Antibody Fv mutants against a Pectobacterium parmentieri gp53-like domain-containing protein

Target sequence: MIIQWGVSKEGNNVFPIQFPAQCFSLTATLKRTSSPWDGSVTAAYIISKSEFYVGVGTPNSDPIYWLAIGN

Starting Fv: VH: EVQLVESGGGLVQPGGSLRLSCVASGFNVGYYKMNWVRQAPGKGLEWLSYIHPFAGFKYYADSVKGRFTISRDNAKNSMYLQMNSLRAEDTAVYYCVRDSPTYVFGQNWNTFGSWGQGTLVTVSS VL: DIVMTQSPLSLPVTPGEPASISCRSSQSLLSLGLNDLDWYLQKPGQSPQLLIYLASYRASGVPDRFSGSGSGTDFTLKISRVEAEDVGVYYCMQARALYTFGQGTRLEIK

Structure prediction before any mutation:
């Protein structure tokens, strides 16, 4: 079992280490430094064993903390 | 290999409409943030719009907001720009651009690493 | 909006001589400890291509005569020895908050 984590801006991402088989779970939390009540959500999508996407429903330059688990 | 091919440019009258297409190959257009960037003749580059992968959140530059609509068709691996209420200042070469991720010191960054060849739109009486 | 200002806008150079292009932003481009600034070259008749990202990292295949430097609001692209193939328009772009290009610097052989 491999656990990877980091900080990114919203966008397409590459895992620091490609999972040998697959990514099982990906979580992401936006560090909101401005008003958070505009209805925006943070979304995280696994693309492959080497890539993922994190995004926000409105343009946002705040950091996104992410954690991925796989094998 | 990543390739982007724009089409649909041409001559149109002011107030008219035009739809641009961008056909992607070498990657799945639904998995990447995609952009439109334009360049008026003899002028600099201007970012216009992006569409997020998957859920497809969209955003527009103020210069085109309300007149242009970005969209995607994953089955055709294509992105589109619907341009309405065209003006002379919309005359430009329009580029399709994919965000390209890179990893530097524990953080991900994106560049405009893949550009199409551009398609010319001329808005003239 | 972050405004990007390049100078000079026109840069005639003699082959073999160095060239320097300045880019200034209206706000700091520092994000997560790195400067979110790219340089693009548009050769005549071609689409733009990435040269430098994060102010100082060369893109794959870019010759080492190209270098980027600067931090915060002031950035510089240098070409140590200009070659004929370097002609074109150079753009800086900020990606700190959406995307804004500089006006472009046209490099020409005189």
């Amino acid at each position: 079992m491999i656990i990877q984590w980091g900080v990114s801006k919203e966008g397409n991402n590459v895992f620091p280490i490609q999972f040998p088989a697959q990514c099982f779970s990906l979580t992401a939390t936006l560090k909101r430094t401005s008003s958070p009540w505009d209805g925006s959500v943070t979304a995280a999508y696994i693309i492959s064993k080497s890539e993922f996407y994190v995004g926000v429903g409105t343009p946002n330059s705040d950091p996104i903390y992410w954690l991925a688990i796989g094998n | 290999e990543v390739q982007l091919v724009e089409s649909g440019g041409g001559l149109v009258q002011p107030g008219g409409s035009l739809r641009l297409s961008c056909v992607a190959s070498g990657f799945n257009v639904g998995y990447y943030k995609m952009n439109w960037v334009r360049q008026a003749p003899g002028k600099g580059l201007e970012w216009l719009s992006y569409i997020h992968p998957f859920a497809g959140f969209k955003y527009y530059a103020d210069s085109v907001k309300g007149r242009f609509t970005i969209s995607r068709d994953n089955a055709k691996n294509s992105m589109y720009l619907q341009m309405n209420s065209l003006r002379a200042e919309d005359t430009a070469v329009y580029y399709c651009v994919r965000d390209s991720p890179t990893y530097v010191f524990g953080q991900n960054w994106n560049t405009f690493g893949s550009w199409g060849q551009g398609t010319l739109v001329t808005v003239s009486s | 909006d972050i405004v990007m200002t390049q100078s000079p806008l026109s840069l005639p150079v003699t082959p073999g001589e160095p060239a320097s292009i300045s880019c200034r932003s209206s706000q700091s481009l520092l994000s997560l400890g790195l400067n979110d600034l790219d340089w693009y070259l548009q050769k005549p008749g071609q689409s733009p291509q990435l040269l430098i990202y994060l102010a100082s990292y060369r893109a794959s295949g870019v010759p080492d005569r190209f270098s980027g430097s600067g931090s915060g609001t002031d950035f510089t692209l240098k070409i140590s020895r200009v070659e004929a193939e370097d002609v074109g328009v150079y753009y800086c772009m900020q990606a700190r908050a959406l995307y804004t290009f500089g006006q472009g610097t046209r490099l020409e052989i005189k």

The site covered several target strands and their adjoining loops. CDR-H1 and CDR-H3 converged on target Asn12, with CDR-H3 continuing to target Pro16. CDR-H2 lay across target Tyr45, Ile47, Tyr53 and the Gly57 to Pro59 loop, while VL Asp36 formed a salt bridge with target Lys9.

All structures and outcomes here came from computational prediction, and none was measured in an assay. Binder residues are marked VH or VL and numbered sequentially along each chain. Each mutant was made from, and compared with, the working design, meaning the best design up to that point.

1. VH His52 to Gln, VH Phe57 to Tyr and VH Trp109 to Phe together strengthened the modelled interaction. VH His52 had hydrogen-bonded to target Glu10 and Tyr53, whereas the more flexible glutamine bonded to the backbone of target Val56. The new rings at VH 57 and 109 still lay against target Gly57 and Lys9, respectively, and VH Tyr103 gained contact with target Val14. No single edit could be credited, and all three entered the working design.

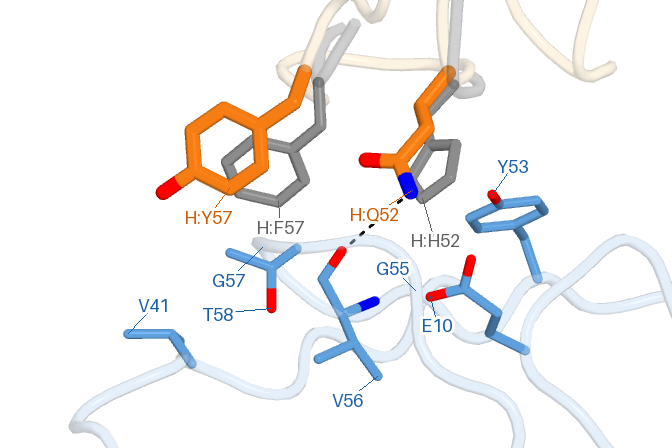
VH His52 to Gln and VH Phe57 to Tyr near target Glu10, Tyr53, Val56 and Gly57, with old side chains gray, new ones orange and target residues blue. The close-ups each come from a single predicted structure, whose polar contacts are dashed; the discussion ignores those that don't recur across predictions.

2. VH Pro101 to Asn was predicted to bind more weakly. This CDR-H3 proline had rested against target Asn12 and Asn13, but asparagine only grazed Asn12. Other contacts shifted too, and the VL Ala95 backbone lost its hydrogen bond to target Lys9. The proline, which was retained, probably supplied both a compact packing surface and a restraint on the loop.

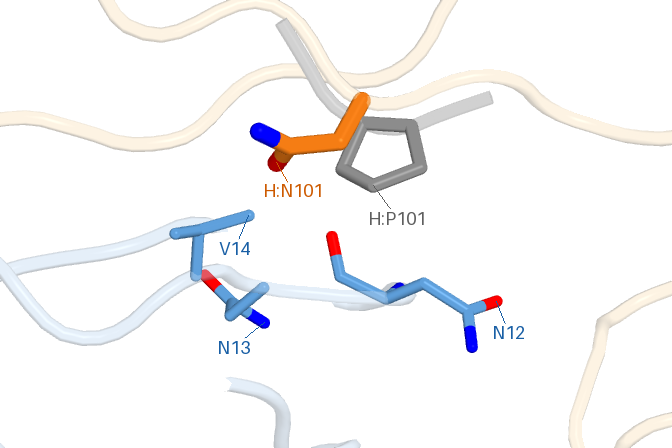
VH Pro101 to Asn beside target Asn12, Asn13 and Val14.

3. VH Tyr31 to Trp, VH Phe54 to Leu and VH Tyr57 to Phe were expected to reduce affinity greatly, and were dropped. VH Phe54 had spanned target Tyr45 and Ile47, while leucine reached only Tyr45. The other edited positions kept their contacts, but VH Tyr59 lost its hydrogen bond and packing with target Thr58. Poorer coverage of the hydrophobic patch may have contributed, although the edits were not separated.

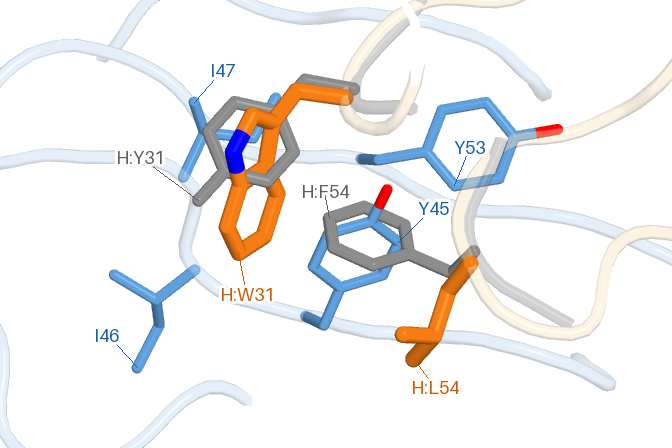
VH Tyr31 to Trp and VH Phe54 to Leu near target Tyr45, Ile47 and Tyr53.

4. With VH Pro53 to Phe, the modelled interaction got weaker. Proline had sat against target Tyr53, and phenylalanine kept that contact, added a hydrogen bond from its backbone and reached target Tyr45. However, neighbouring VH Phe54 lost target Tyr45 and Ile47, and VH Gln52 lost its bond to target Val56. The bulky ring apparently gained contacts at its neighbours' expense, and it was not kept.

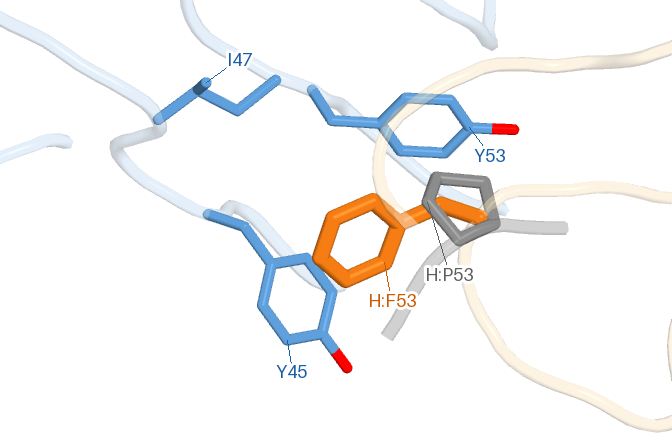
VH Pro53 to Phe with target Tyr45, Ile47 and Tyr53.

5. VH Lys33 to Asp left predicted affinity about the same. This CDR-H1 position still bonded to target Asn12 through its backbone, and aspartate added a hydrogen bond to target Tyr53. Meanwhile VH Gln52 lost its bond to target Val56, and VH Phe54 left target Ile47. Gains and losses may have cancelled, and lysine stayed.

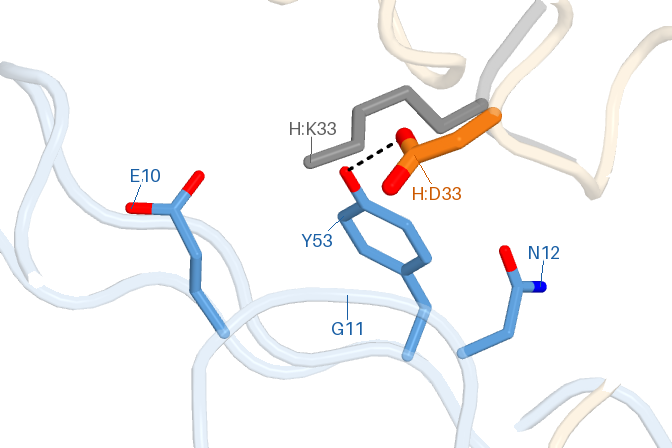
VH Lys33 to Asp near target Glu10, Asn12 and Tyr53.

6. The VH Pro53 to Tyr mutant was predicted to bind much more weakly and was set aside. Where proline had touched only target Tyr53, the new ring also covered target Tyr45 and Ile47. VH Phe54 again lost target Ile47, and farther away VH Tyr103 lost target Val14. A large residue in this part of CDR-H2 seemed to disturb how the whole Fv was seated.

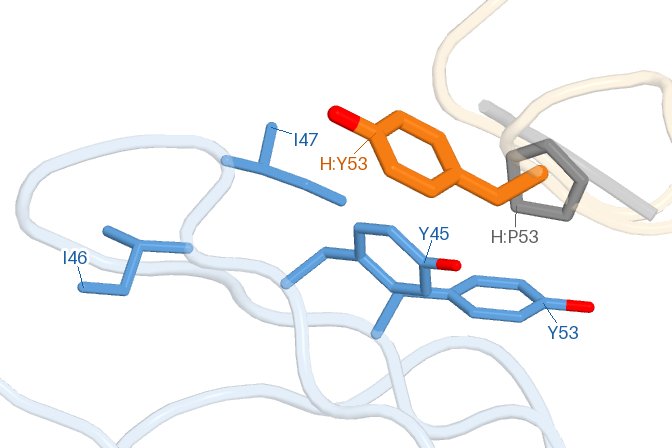
VH Pro53 to Tyr beside target Tyr45, Ile47 and Tyr53.

7. VH Tyr32 to Arg made no appreciable difference to the modelled interaction. Arginine stayed against target Asn12 and replaced a hydrogen bond to target Glu51 with a salt bridge, while VH Tyr59 lost bonds to the backbone of target Gly57 and Thr58. Those losses may have offset any benefit of the charge pair. The working design kept tyrosine.

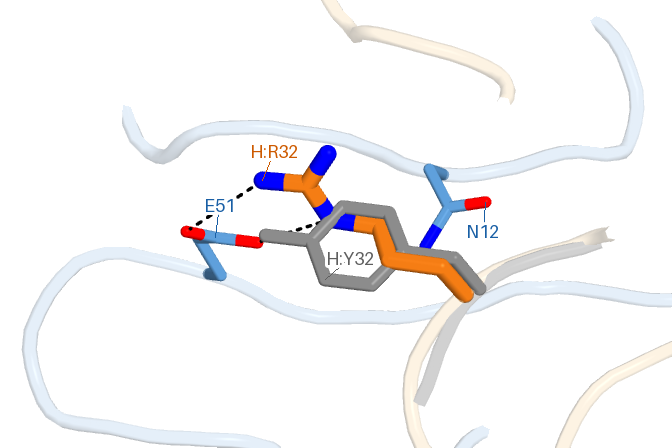
VH Tyr32 to Arg with target Asn12 and Glu51.

8. VH Tyr103 to Leu was expected to enhance affinity and joined the working design. The CDR-H3 tyrosine had contacted target Val14 and Pro16, whereas leucine lay against Pro16 alone. An aliphatic side chain may suit the nonpolar proline ring, but the contacts themselves did not explain the gain.

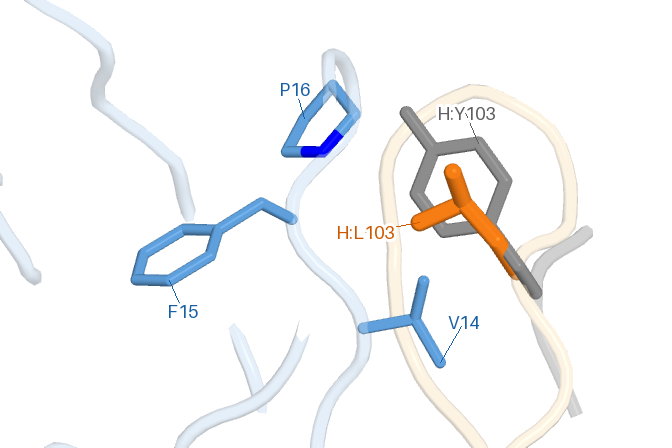
VH Tyr103 to Leu near target Val14, Phe15 and Pro16.

9. VH Tyr59 to Gly made the modelled interaction far weaker. The tyrosine ring had leaned on target Pro59, and glycine made no lasting contact. VH Tyr50 took up contact with that proline and VH Lys33 paired with target Glu10, without making up the loss. Removing the ring probably cost packing surface and may have loosened CDR-H2, so tyrosine remained.

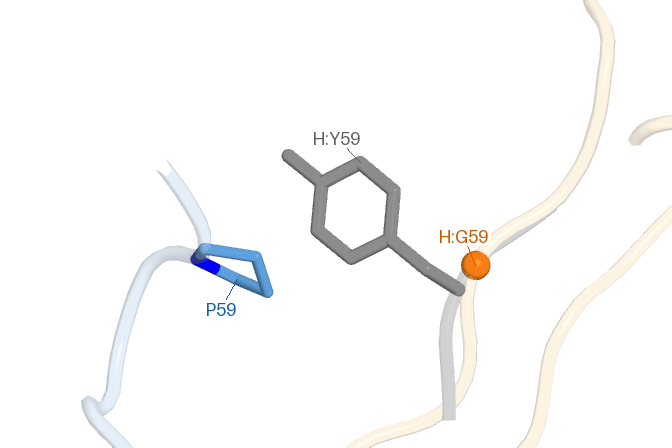
VH Tyr59 to Gly beside target Pro59.

10. VH Tyr50 to Met with VL Leu32 to Phe gave a mutant predicted to bind far more weakly. VH Tyr50 had only brushed target Glu10 and Pro59, and methionine had no consistent contact. In CDR-L1, phenylalanine kept leucine's contacts with target Val7 and Pro63 but lost Ser8. Either lost support within CDR-H2 or a poorer fit in CDR-L1 could have been responsible. Neither edit was kept.

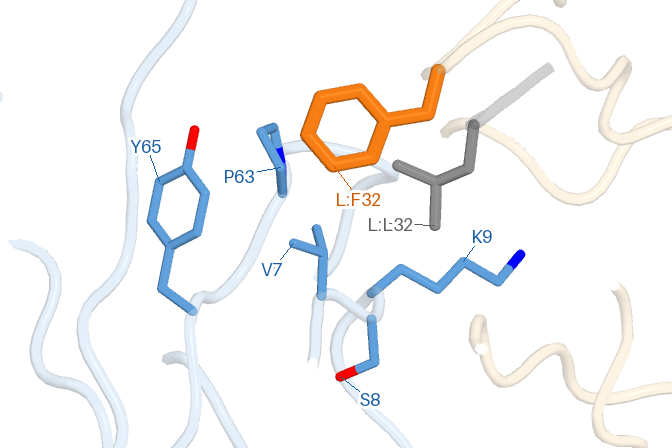
VL Leu32 to Phe among target Val7, Ser8, Lys9 and Pro63.

11. With VH Gln107 to Lys and VL Ser31 to Ala, the Fv was predicted to bind more tightly, and both edits were carried forward. Before and after, VH 107 made only glancing contact with target Val7, as did VL 31 with target Lys9. The contacts therefore offered no explanation, and the gain could not be assigned to either peripheral edit.

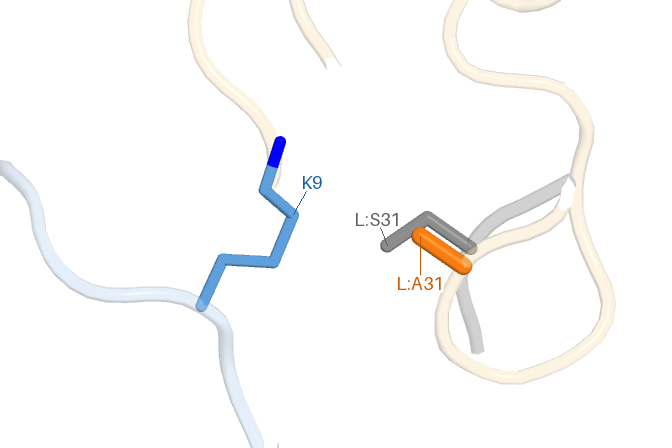
VL Ser31 to Ala next to target Lys9.

12. VH Tyr31 to Arg, VH Tyr32 to His and VH Tyr59 to Phe were expected to reduce affinity. Arginine preserved the contacts with target Asn12 and Ile47. Histidine hydrogen-bonded to target Asn12 but lacked tyrosine's bond to target Glu51, and phenylalanine spread from target Pro59 onto Gly57 and Thr58. The lost bond may have mattered, though no edit was tested alone. All three were discarded.

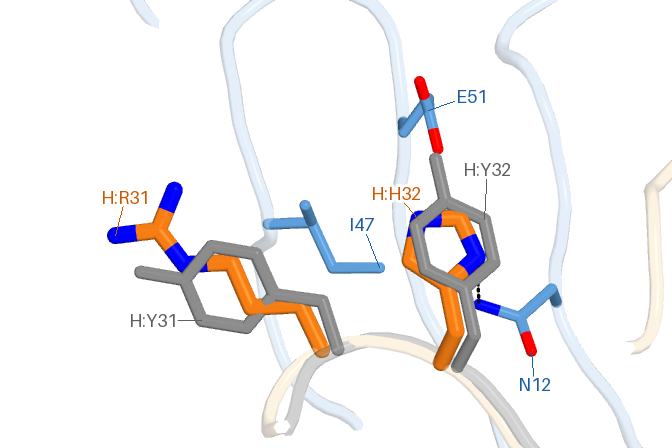
VH Tyr31 to Arg and VH Tyr32 to His near target Asn12, Ile47 and Glu51.

13. After VH Leu103 to Asp and VL Leu98 to Met, the modelled interaction got much weaker. Aspartate gave up leucine's contact with target Pro16, and VH Pro101 lost target Val14. Methionine stayed against target Pro59 and added a hydrogen bond between their backbones. A charge facing a nonpolar patch seemed the likelier cause, but the pairing left this uncertain. Both leucines stayed.

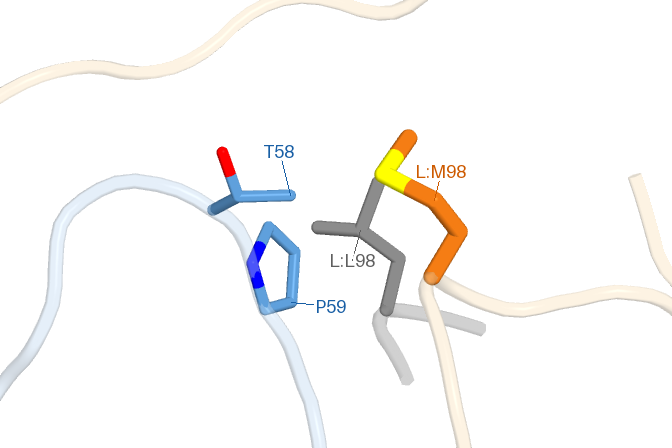
VL Leu98 to Met near target Thr58 and Pro59, with the old binder laid onto the new pose.

14. VH Pro53 to Thr was predicted to bind much more weakly and was dropped. Threonine still touched target Tyr53, and contacts were even added elsewhere, including VH Tyr57 with target Thr42, so lost contacts did not explain the result. Since a small residue had now fared poorly along with the aromatics, proline's restraint on the CDR-H2 backbone was a more plausible common factor than size alone.

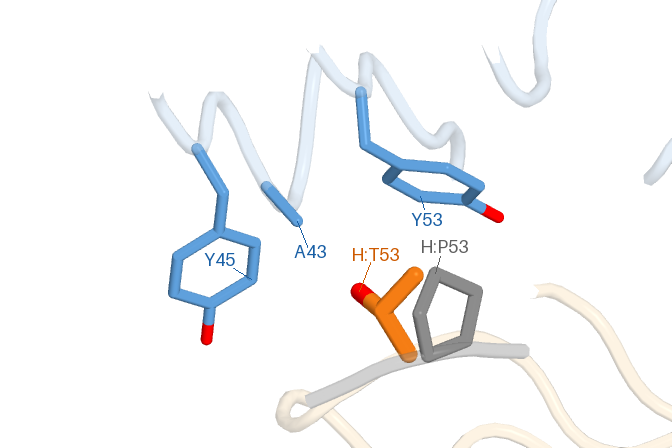
VH Pro53 to Thr with target Ala43, Tyr45 and Tyr53.

15. VH Tyr31 to Asp, VH Asn110 to Pro and VL Arg96 to Phe were expected to reduce affinity sharply. VH Asn110 had hydrogen-bonded to the backbone of target Asn12, and proline, which has no donor, lost touch with the target. Aspartate kept the contacts of VH Tyr31 but placed a charge beside target Ile47. Phenylalanine, like arginine, engaged target Lys9 and Ser61. The mutant was rejected, and by itself could not show which edit mattered.

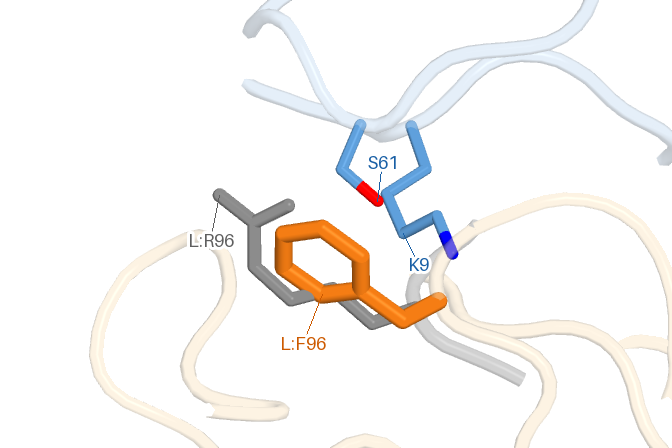
VL Arg96 to Phe near target Lys9 and Ser61.

16. VH Phe109 to Leu greatly weakened the modelled interaction. Both side chains lay against target Lys9, so the contacts gave no clear reason. The original tryptophan had been aromatic too, suggesting that a flat ring suited the lysine's long chain and positive charge better than a branched aliphatic group did. Phenylalanine was retained.

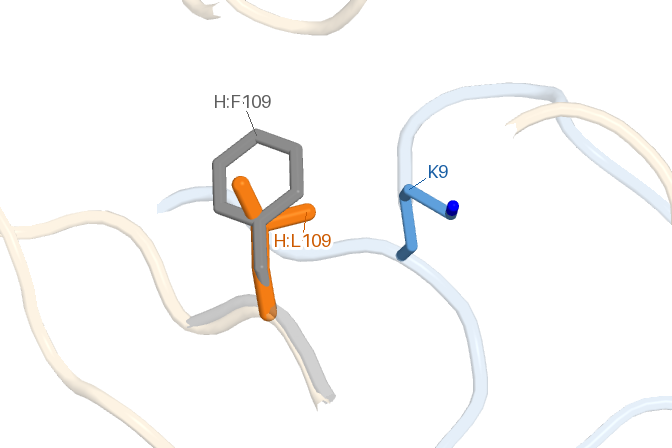
VH Phe109 to Leu beside target Lys9.

17. The mutant combining VH Tyr59 to Ala and VH Leu103 to Val was predicted to bind far more weakly. Alanine scarcely reached target Pro59, while valine lost target Pro16 and only skimmed Val14. The VL Arg96 backbone also lost its bond to target Lys9. Both new side chains were probably too short for their proline partners, although their shares of the loss were unknown. Neither was adopted.

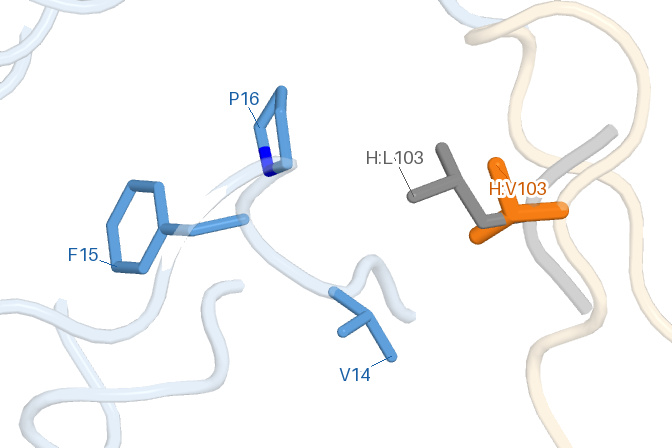
VH Leu103 to Val near target Val14, Phe15 and Pro16.

18. VL Arg96 to Phe on its own left predicted affinity essentially unchanged, and arginine stayed. The CDR-L3 backbone still bonded to target Lys9, while packing against target Ser61 replaced a hydrogen bond to it. This tolerance suggested that the large loss in mutant 15 came from one or both of its VH edits.

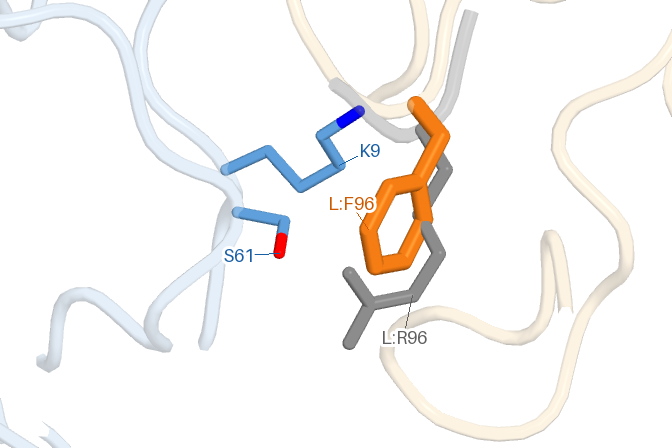
VL Arg96 to Phe with target Lys9 and Ser61.

The best design overall was mutant 11, which was predicted to bind far more tightly than the starting Fv and had a confidently modelled interface. It carried VH His52 to Gln, VH Phe57 to Tyr, VH Tyr103 to Leu, VH Gln107 to Lys, VH Trp109 to Phe and VL Ser31 to Ala.

Final Fv: VH: EVQLVESGGGLVQPGGSLRLSCVASGFNVGYYKMNWVRQAPGKGLEWLSYIQPFAGYKYYADSVKGRFTISRDNAKNSMYLQMNSLRAEDTAVYYCVRDSPTLVFGKNFNTFGSWGQGTLVTVSS VL: DIVMTQSPLSLPVTPGEPASISCRSSQSLLALGLNDLDWYLQKPGQSPQLLIYLASYRASGVPDRFSGSGSGTDFTLKISRVEAEDVGVYYCMQARALYTFGQGTRLEIK

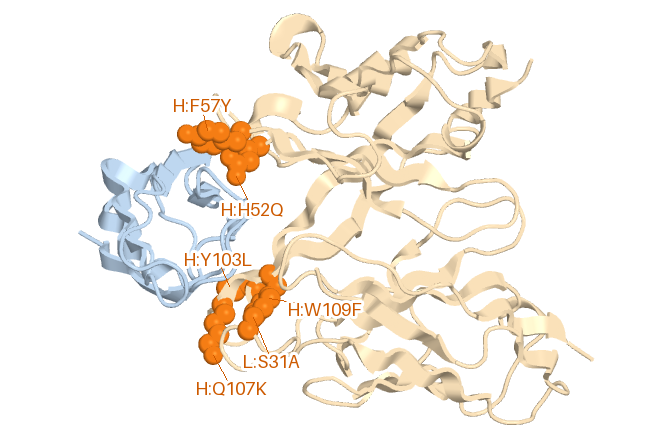
The whole final complex, with the target pale blue, the binder pale orange and side chains that differ from the start as orange spheres.

Against this target, the predictions favored closely fitted rings and nonpolar side chains around a hydrogen-bonded centre. Single edits gave the clearest support for proline at VH 53 against target Tyr53, proline at VH 101 against target Asn12 and Asn13, tyrosine at VH 59 against target Pro59, leucine at VH 103 against target Pro16, and an aromatic ring at VH 109 against target Lys9.

Combined edits gave less certain support for VH Gln52 and VH Asn110 bonding to the target backbone, VH Phe54 spanning target Tyr45 and Ile47, and VL Leu32 beside target Val7. The salt bridge from VL Asp36 to target Lys9 remained in the final model but was never edited. VH 32, VH 33 and VL 96 each tolerated a change of charge.

The predictions disfavored replacing either VH proline, shortening the side chains that met the target's prolines until they lost contact, and probably placing an acid at VH 103. Extra contacts alone did not signal tighter predicted binding, particularly when neighbouring residues lost theirs.